# An antibody Fv against a Streptomyces Fido domain protein

The surface this Fv covers on its target, a Fido domain-containing protein from Streptomyces, is a patch of helices and adjoining loops that mixes hydrophobic and charged side chains. All structures and binding effects here are computed, not measured.

Target: MFGAELYPTLHDKAAALLHSVARNHALIDGNKRTAWLAMRVFLRFNGAGADTAPPPVSVAGPFVEEVAQDLLDVPAIAKRLSDWFPLP

Starting Fv: VH: EVQLLESGGGLVQPGGSLRLSCAASGFTFSDYVMAWVRQAPGKGLEWVSRISRDGLGKHYADSVKGRFTISRDNSKNTLYLQMNSLRAEDTAVYYCAGIGYSVINEDDFGYSSQMDHWGQGTLVTVSS VL: DIQMTQSPSSLSASVGDRVTITCRASQSINSYLAWYQQKPGKAPKLLIYKASNLHTGVPSRFSGSGSGTEFSLTISGLQPDDFATYYCQQNFNKYLTFGQGTKVEIK

Here is the predicted structure of the unmutated complex.
């Protein structure tokens, strides 16, 4: 699913995961939360965001909606995720 | 009070260019996806273009692709539409619209987006 | 590309009537549909979002229903203020397609 150099940074990989899950299931209400959680677990497993509070649902929800509507590409998603979940 | 104020419309010959602006106030502009919607005289609404909150995601109706460019300046609370190679069929009132997000079900990340805010429109006439 | 088709194109009704406008999508859009009202010479305004949710300040005589490919807007107890053209609009994908509109005329 993730090619070796297609998504070079950790946040690029997390963004690709969020993009794939949200858009493949974006139009069933429950899969947006699943996409967010899958991305969160991936980043947490790899040590990102350990020292920062995650955004509240009132911020994360509209963002995931933008992703589900194909409004953001992977680099744009990755930029936002790196701000919220930085590496130590 | 929310306001969206379009400007830059006018009369132009086919092949010409115009730049529309939409000044926003009364809400946090950078939290909104923005769009242009047009309406030809006596006709229905036609979506033209939309732009993501950060300005990086830009999308166009097929009828305007390659001719129109949407942009925004979040520091000036302003949305733009650069219209090039104008055609008679581009004659319309052009509305600026703000796309807001509404909570449906927080437990499922249930949010909806829809055009909450509309400007008064600016008329573009493309005629010989 | 998702096509949105409204019916009827126009209707006439009396004050107090129940009227229903339908909107059909060329493919499933789940519940990603909004309804807008436009009065002559004015900008559209939002009525219904996510198929069935009433926007703030919209009278309760307006209601929306449907999912998948078929949707309806119902006005229960039509008022003179409801003379307008109504548009459905999908927001399922990056293209925000409107239906062609339904003009409601009050006798």
């Amino acid at each position: 699913m993730f090619g070796a150099e297609l998504y070079p940074t950790l946040h690029d990989k997390a963004a690709a995961l969020l993009h794939s899950v949200a858009r493949n299931h974006a139009l069933i209400d429950g899969n947006k939360r699943t996409a967010w959680l899958a991305m969160r677990v991936f980043l947490r497993f790899n040590g990102a965001g350990a020292d920062t509070a995650p955004p509240p649902v009132s911020v994360a929800g509209p963002f995931v909606e933008e992703v589900a509507q194909d409004l953001l590409d992977v680099p744009a998603i990755a930029k936002r995720l790196s701000d919220w979940f930085p590496l130590p | 009070e929310v306001q969206l104020l379009e400007s830059g419309g006018g009369l132009v010959q086919p092949g010409g260019s115009l730049r529309l602006s939409c000044a926003a106030s009364g809400f946090t502009f950078s939290d909104y996806v923005m769009a242009w919607v047009r309406q030809a005289p006596g006709k229905g609404l036609e979506w033209v273009s939309r732009i993501s909150r950060d300005g990086l995601g830009k999308h166009y109706a097929d009828s305007v692709k390659g001719r129109f460019t949407i942009s925004r300046d979040n520091s000036k609370n302003t949305l733009y539409l650069q219209m090039n190679s104008l055609r008679a069929e581009d004659t319309a009132v052009y509305y600026c619209a703000g796309i807001g997000y509404s909570v449906i079900n927080e437990d499922d990340f249930g949010y909806s987006s829809q055009m909450d805010h509309w400007g008064q429109g600016t008329l573009v006439t493309v005629s010989s | 590309d998702i096509q949105m088709t409204q019916s009827p194109s126009s209707l006439s009704a009396s004050v107090g009537d129940r009227v229903t406008i339908t909107c059909r999508a060329s493919q499933s859009i789940n519940s990603y549909l909004a309804w807008y009202q436009q009065k002559p010479g004015k900008a559209p305004k939002l009525l219904i979002y996510k198929a069935s949710n009433l926007h703030t300040g919209v009278p309760s005589r307006f209601s929306g229903s449907g999912s998948g490919t078929e949707f309806s807007l119902t006005i229960s107890g039509l008022q003179p203020d409801d003379f307008a053209t109504y548009y459905c609009q999908q927001n399922f994908n990056k293209y925000l397609t409107f239906g062609q509109g339904t003009k409601v005329e009050i006798k």

Numbering runs sequentially along each chain. Binder residues are marked VH or VL, and unmarked residues are the target's. Each mutant is built on the running best, initially the starting Fv.

## The CDR-H3 tip and the CDR-H2 arginine

Of the starting Fv and the VH F109P mutant, the better predicted binder is the starting Fv, by far. VH Phe109 nestles among Lys32, Arg33, Trp36, Val57, Ala60, Gly61 and Val64. Proline probably cannot fill that pocket, and it constrains the backbone. The mutant has no reliable pose.

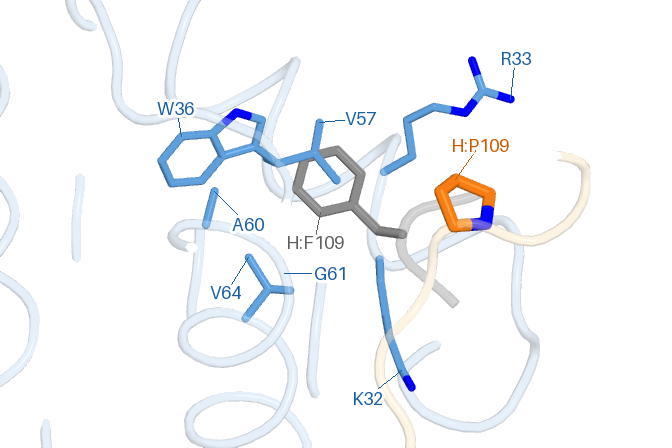
VH F109P overlaid on the earlier pose near Lys32, Trp36 and Val64, with the old side chain gray, the new one orange and target residues blue. In every panel, a dashed line is a polar contact in that particular model; only those that persist from model to model count as bonds in the text.

The interaction made by the VH E106F/D107Y/F109N mutant is predicted to lose strength. Originally, VH Glu106 rests on Val57 and the VH Asp107 backbone hydrogen-bonds to Arg33. The mutant cannot be placed confidently. Losing the pocket's phenyl ring is a likely cause, though three positions change together.

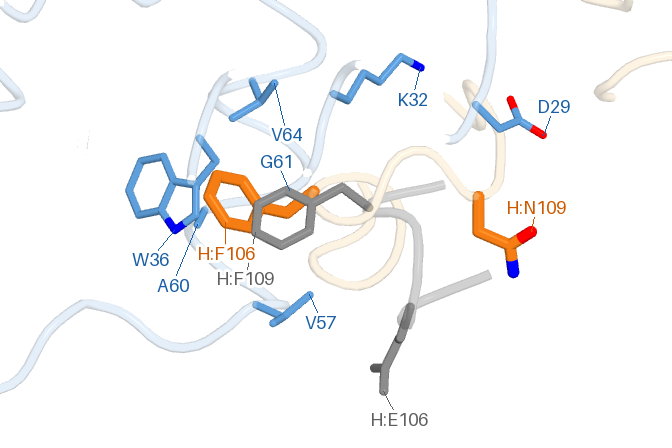
VH F109N and E106F overlaid on the earlier pose near Lys32, Trp36 and Val57.

VH R53Y probably leaves the binder holding the target much less tightly. VH Arg53 lies against Glu66 and forms a salt bridge with it, despite nearby Arg80. Tyrosine cannot supply that charge, and no dependable pose emerges.

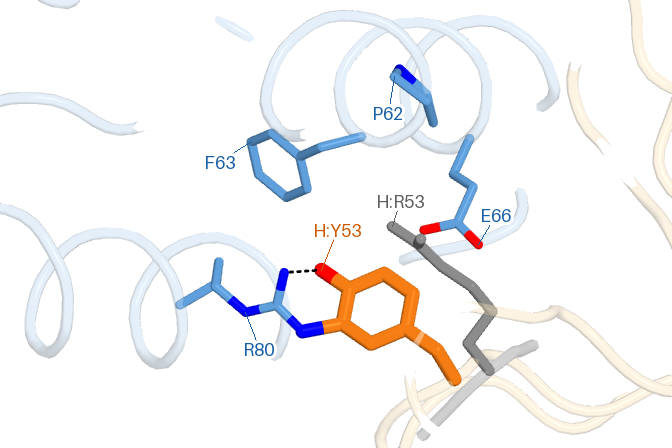
VH R53Y near Pro62, Glu66 and Arg80.

Checked in silico, VH F109T looks like a big downgrade. Again the placement is uncertain. Threonine is small and partly polar, so this reinforces the inference that the pocket needs hydrophobic bulk.

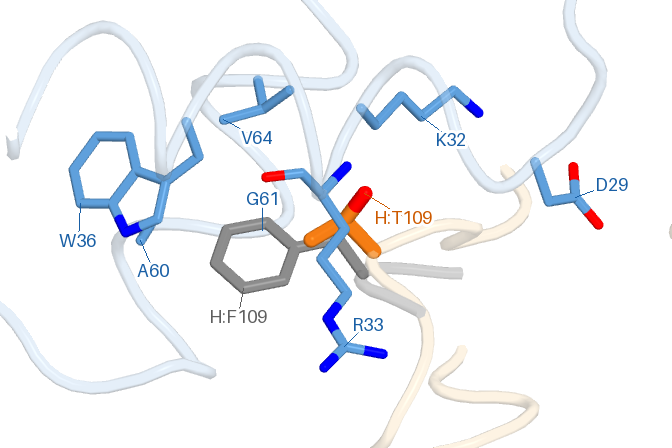
VH F109T near Arg33, Trp36 and Val64.

## The CDR-H3 flanks and VL

Between the running best and the VH Y111W plus VL Y32K mutant, the better predicted binder is the mutant. VH Tyr111 hydrogen-bonds to the Val57 backbone and covers Gly61 and Pro62. Tryptophan gives up that bond but spreads onto Ser58 and Glu65 too.

VL Lys32 trades tyrosine's hydrogen bonds with the Ala26 backbone and the target's Lys32 for a salt bridge to Glu65, at the price of sitting near that lysine's like charge. The VH Phe109 backbone also gains a bond to the target's Lys32. Either mutation could be responsible, and both carry forward.

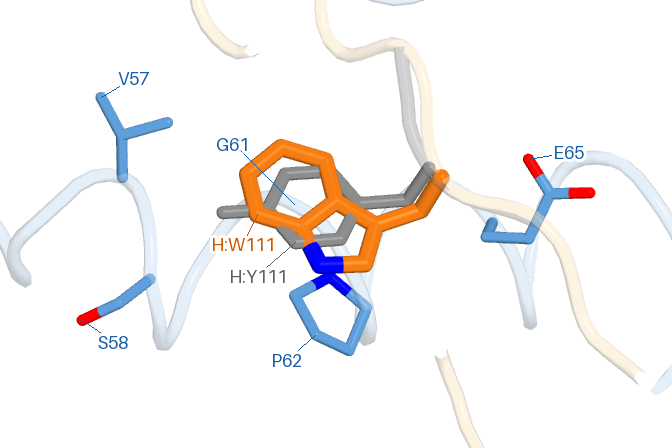
VH Y111W near Ser58, Gly61, Pro62 and Glu65.

With VH I104F, VH D108N and VL N91D, the modelled interaction gains strength. VH 104 makes no lasting contact with either side chain, VH 108 only grazes the area around Asp29 and Arg33, and VL 91 keeps its backbone bond to Gln69. Elsewhere, VH His59 gains a bond to the Leu71 backbone while VH Asp107 loses its bond to Arg33. These contacts do not clearly explain the gain. All three mutations join the running best.

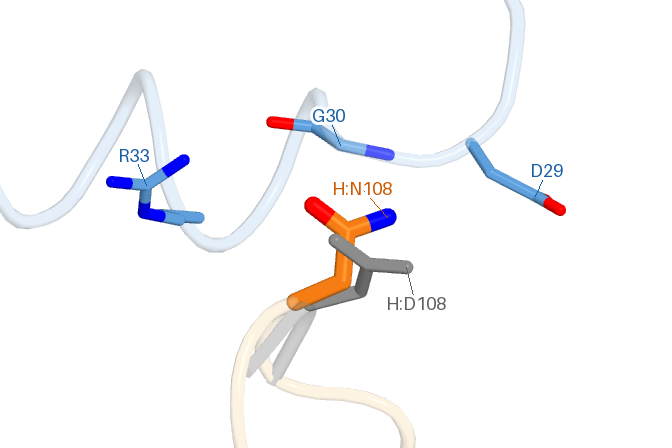
VH D108N near Asp29, Gly30 and Arg33.

VH E106S is expected to leave binding about as tight as before. Glutamate leans on Val57 and serine just brushes it, so that contact seems to matter little. The running best keeps glutamate.

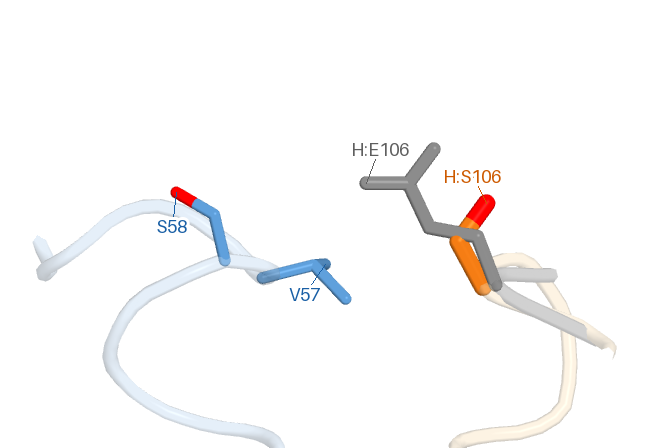
VH E106S near Val57 and Ser58.

## Around Gln69 and Leu71

In silico, VH R50Y/S52G/W111Y looks like a major downgrade. VH 50 still contacts Leu71, and VH 52 remains marginal. Tyrosine at VH 111 recovers the Val57 bond but loses the Ser58 contact and a backbone bond that tryptophan by now makes to Lys32. CDR-H2 also loses packing on Pro62 and Ala76. New hydrogen bonds elsewhere evidently do not compensate, but no single mutation can be blamed.

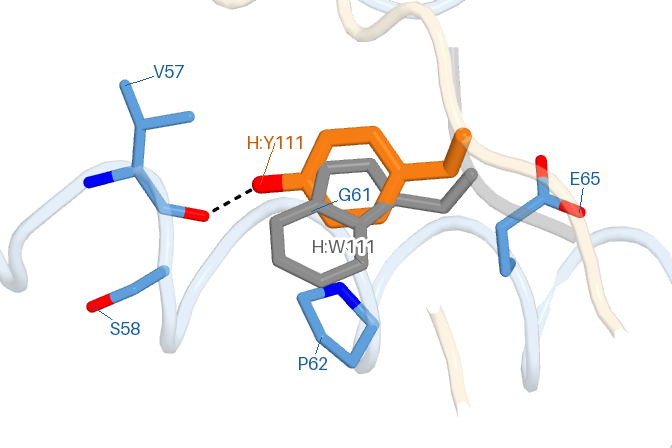
VH W111Y near Val57, Ser58, Pro62 and Glu65.

Set against the VH S113L mutant, the running best is by far the stronger predicted binder. Serine hydrogen-bonds to Gln69, whereas leucine presses on Glu65. VH Tyr101 switches its hydrogen bond from Gln69 to Glu66, and VH Arg53 loses its Pro62 contact and backbone bond to Glu66. The added bulk plausibly disturbs a snug polar spot.

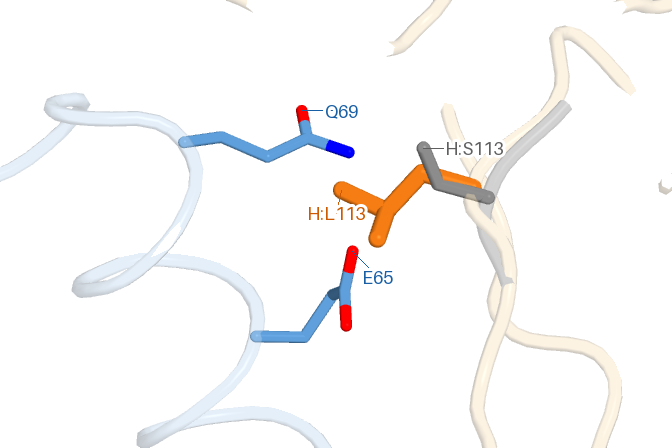
VH S113L near Glu65 and Gln69.

The computed interaction weakens sharply with VH S52R. Serine sits lightly against Glu66, Leu71 and Leu72, and the mutant has no trustworthy pose. There may simply be no room for arginine.

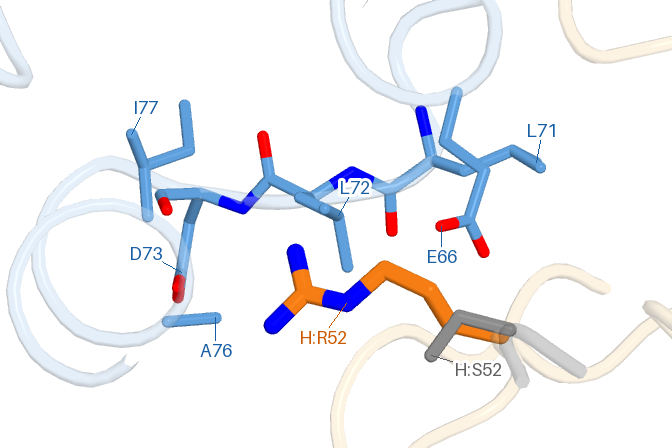
VH S52R overlaid on the earlier pose near Glu66, Leu71 and Leu72.

VH D54G/G57L probably makes binding much looser. Both original residues skim Leu72, and VH Gly57 also skims Leu71. With no credible mutant pose, contacts explain little, though moving a glycine could reshape the CDR-H2 turn.

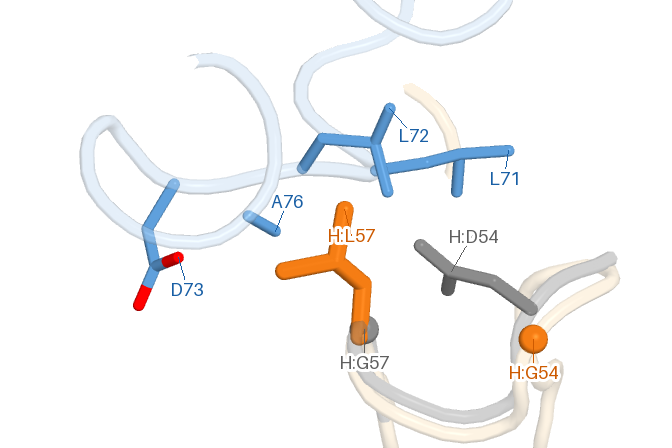
VH G57L and D54G overlaid on the earlier pose near Leu71, Leu72 and Ala76.

Modelled together, VH D107S and VL D91Y look like a steep downgrade. VH 107 goes from a glancing contact with Arg33 to a backbone bond, but VL 91 loses its backbone bond to Gln69. VH Tyr101 also lets go of Gln69 as VH Arg50 picks it up, and VH Trp111 leaves Glu65. Crowding by the new tyrosine is plausible but not isolated.

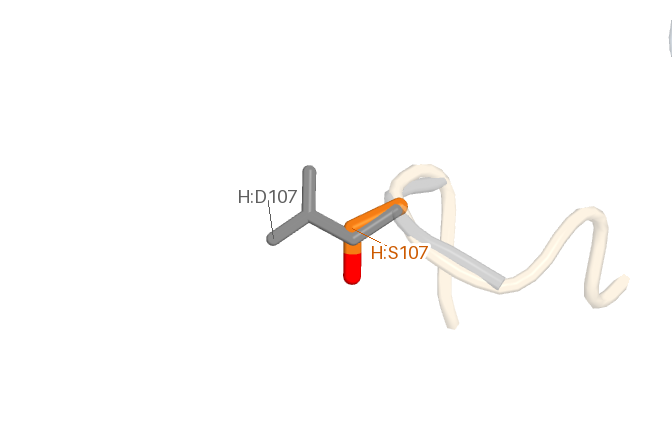
VH D107S, with no target residue close enough to be drawn.

## Along the Pro62 helix and on to Leu71

Of the running best and the VH W111H mutant, the predictions strongly prefer the running best. Histidine keeps Gly61 and Pro62 but loses Ser58 and Glu65, and the backbone bonds from VH 109 and VH 111 to Lys32 disappear. This single change suggests that the broad indole ring matters in its own right.

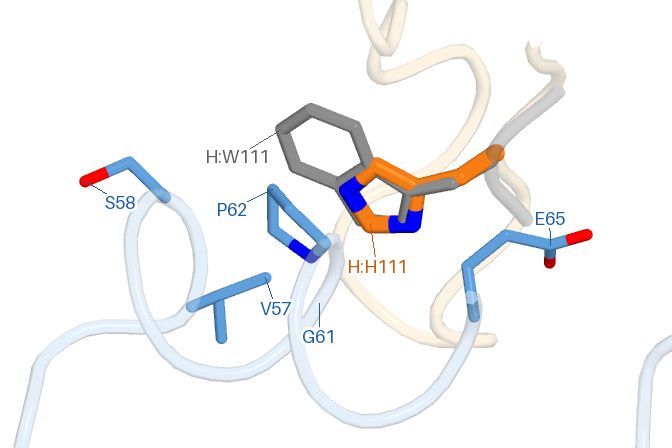
VH W111H near Ser58, Gly61, Pro62 and Glu65.

The VH R53L mutant's predicted interaction loses strength. Leucine preserves the packing and backbone bond with Glu66, but not the salt bridge or the Pro62 contact. Arginine's charge and reach both seem useful.

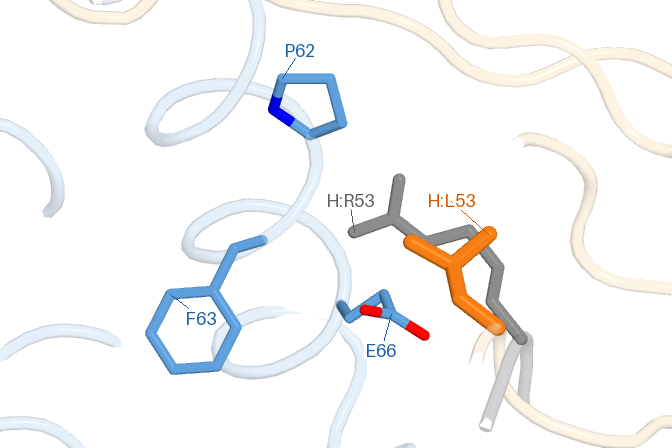
VH R53L near Pro62, Phe63 and Glu66.

VH R50K/L56I is expected to leave the binder far less tightly bound. Lysine still lies on Leu71, but isoleucine hardly reaches Ala76, where leucine packs, and VH Phe109 loses its bond to Lys32. Both swaps are conservative, so exact shape may matter, although their effects cannot be separated.

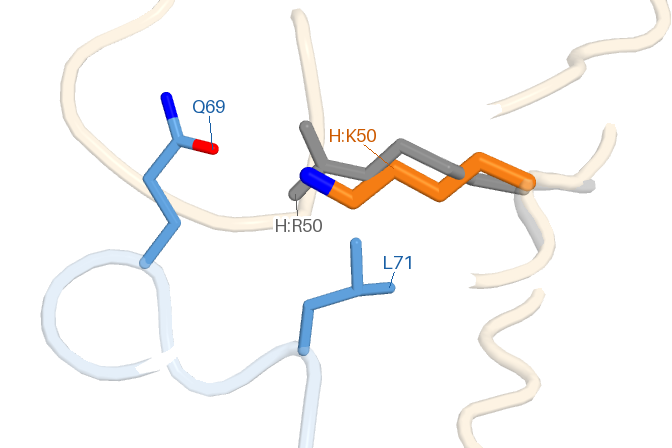
VH R50K near Gln69 and Leu71.

Computationally, VH R53F looks like a severe downgrade. The ring lies against Glu66 and Arg80 but forfeits the salt bridge, the backbone bond and the Pro62 contact. All three neutral replacements fare worse, the aromatics most, which suggests a need for both charge and flexibility.

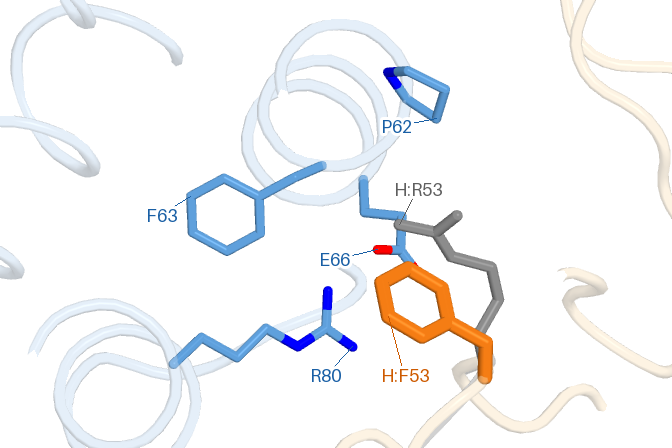
VH R53F near Pro62, Glu66 and Arg80.

Between the VH R50L/Y101T mutant and the running best, the latter is the much better predicted binder. Leucine maintains contact with Leu71. VH Tyr101 covers Pro62 and Glu65 and hydrogen-bonds to Gln69, while threonine makes no persistent contact. Losing the ring is a likely cost, though losing VH Arg50 may contribute.

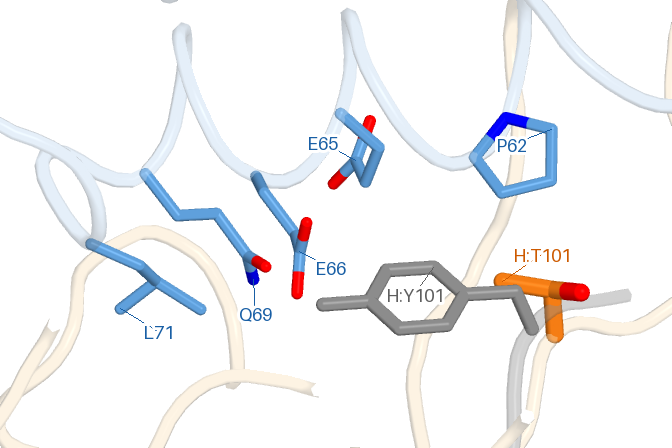
VH Y101T near Pro62, Glu65 and Gln69.

With VH Y101F, the predicted interaction gains strength over the running best. Phenylalanine retains Pro62 and Glu65 and adds Glu66. The hydroxyl's bond to Gln69 goes, but VH Arg50 now bonds to that residue, and VH Leu56 reaches Lys79. The ring appears to be the useful part, and this mutation is kept.

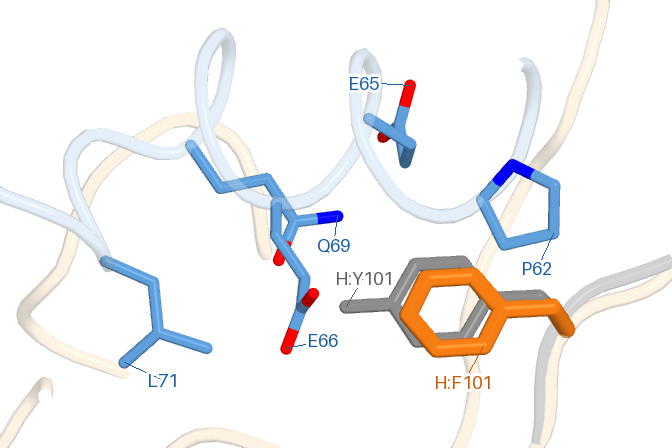
VH Y101F near Pro62, Glu65, Glu66 and Gln69.

## What this target wants

The best design overall carries VH Y101F, I104F, D108N and Y111W with VL Y32K and N91D. It is predicted to bind far better than the starting Fv, with a confidently modelled interface.

Final Fv: VH: EVQLLESGGGLVQPGGSLRLSCAASGFTFSDYVMAWVRQAPGKGLEWVSRISRDGLGKHYADSVKGRFTISRDNSKNTLYLQMNSLRAEDTAVYYCAGIGFSVFNEDNFGWSSQMDHWGQGTLVTVSS VL: DIQMTQSPSSLSASVGDRVTITCRASQSINSKLAWYQQKPGKAPKLLIYKASNLHTGVPSRFSGSGSGTEFSLTISGLQPDDFATYYCQQDFNKYLTFGQGTKVEIK

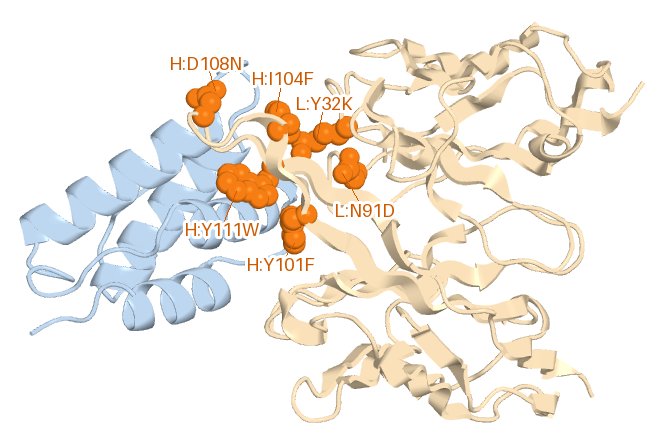
The final complex, with the target pale blue, the binder pale orange and side chains that differ from the start as orange spheres.

The predictions favor three aromatics in CDR-H3: VH Phe109 in the pocket by Trp36, VH Trp111 across Ser58, Gly61, Pro62 and Glu65, and VH Phe101 against Pro62, Glu65 and Glu66. Around them, they favor VH Arg53 paired with Glu66, a small hydrogen-bonding side chain at VH 113 for Gln69, and a compact one at VH 52 beside Leu71.

Keeping VH Arg50 on Gln69 and Leu71, VH Leu56 on Ala76, and VL Lys32 opposite Glu65 also fits the predictions, though these are only changed in combinations. VH 106 tolerates serine. The changes to avoid, by these computations, are shrinking the three aromatics, neutralizing VH 53, and adding bulk at VH 52 or VH 113.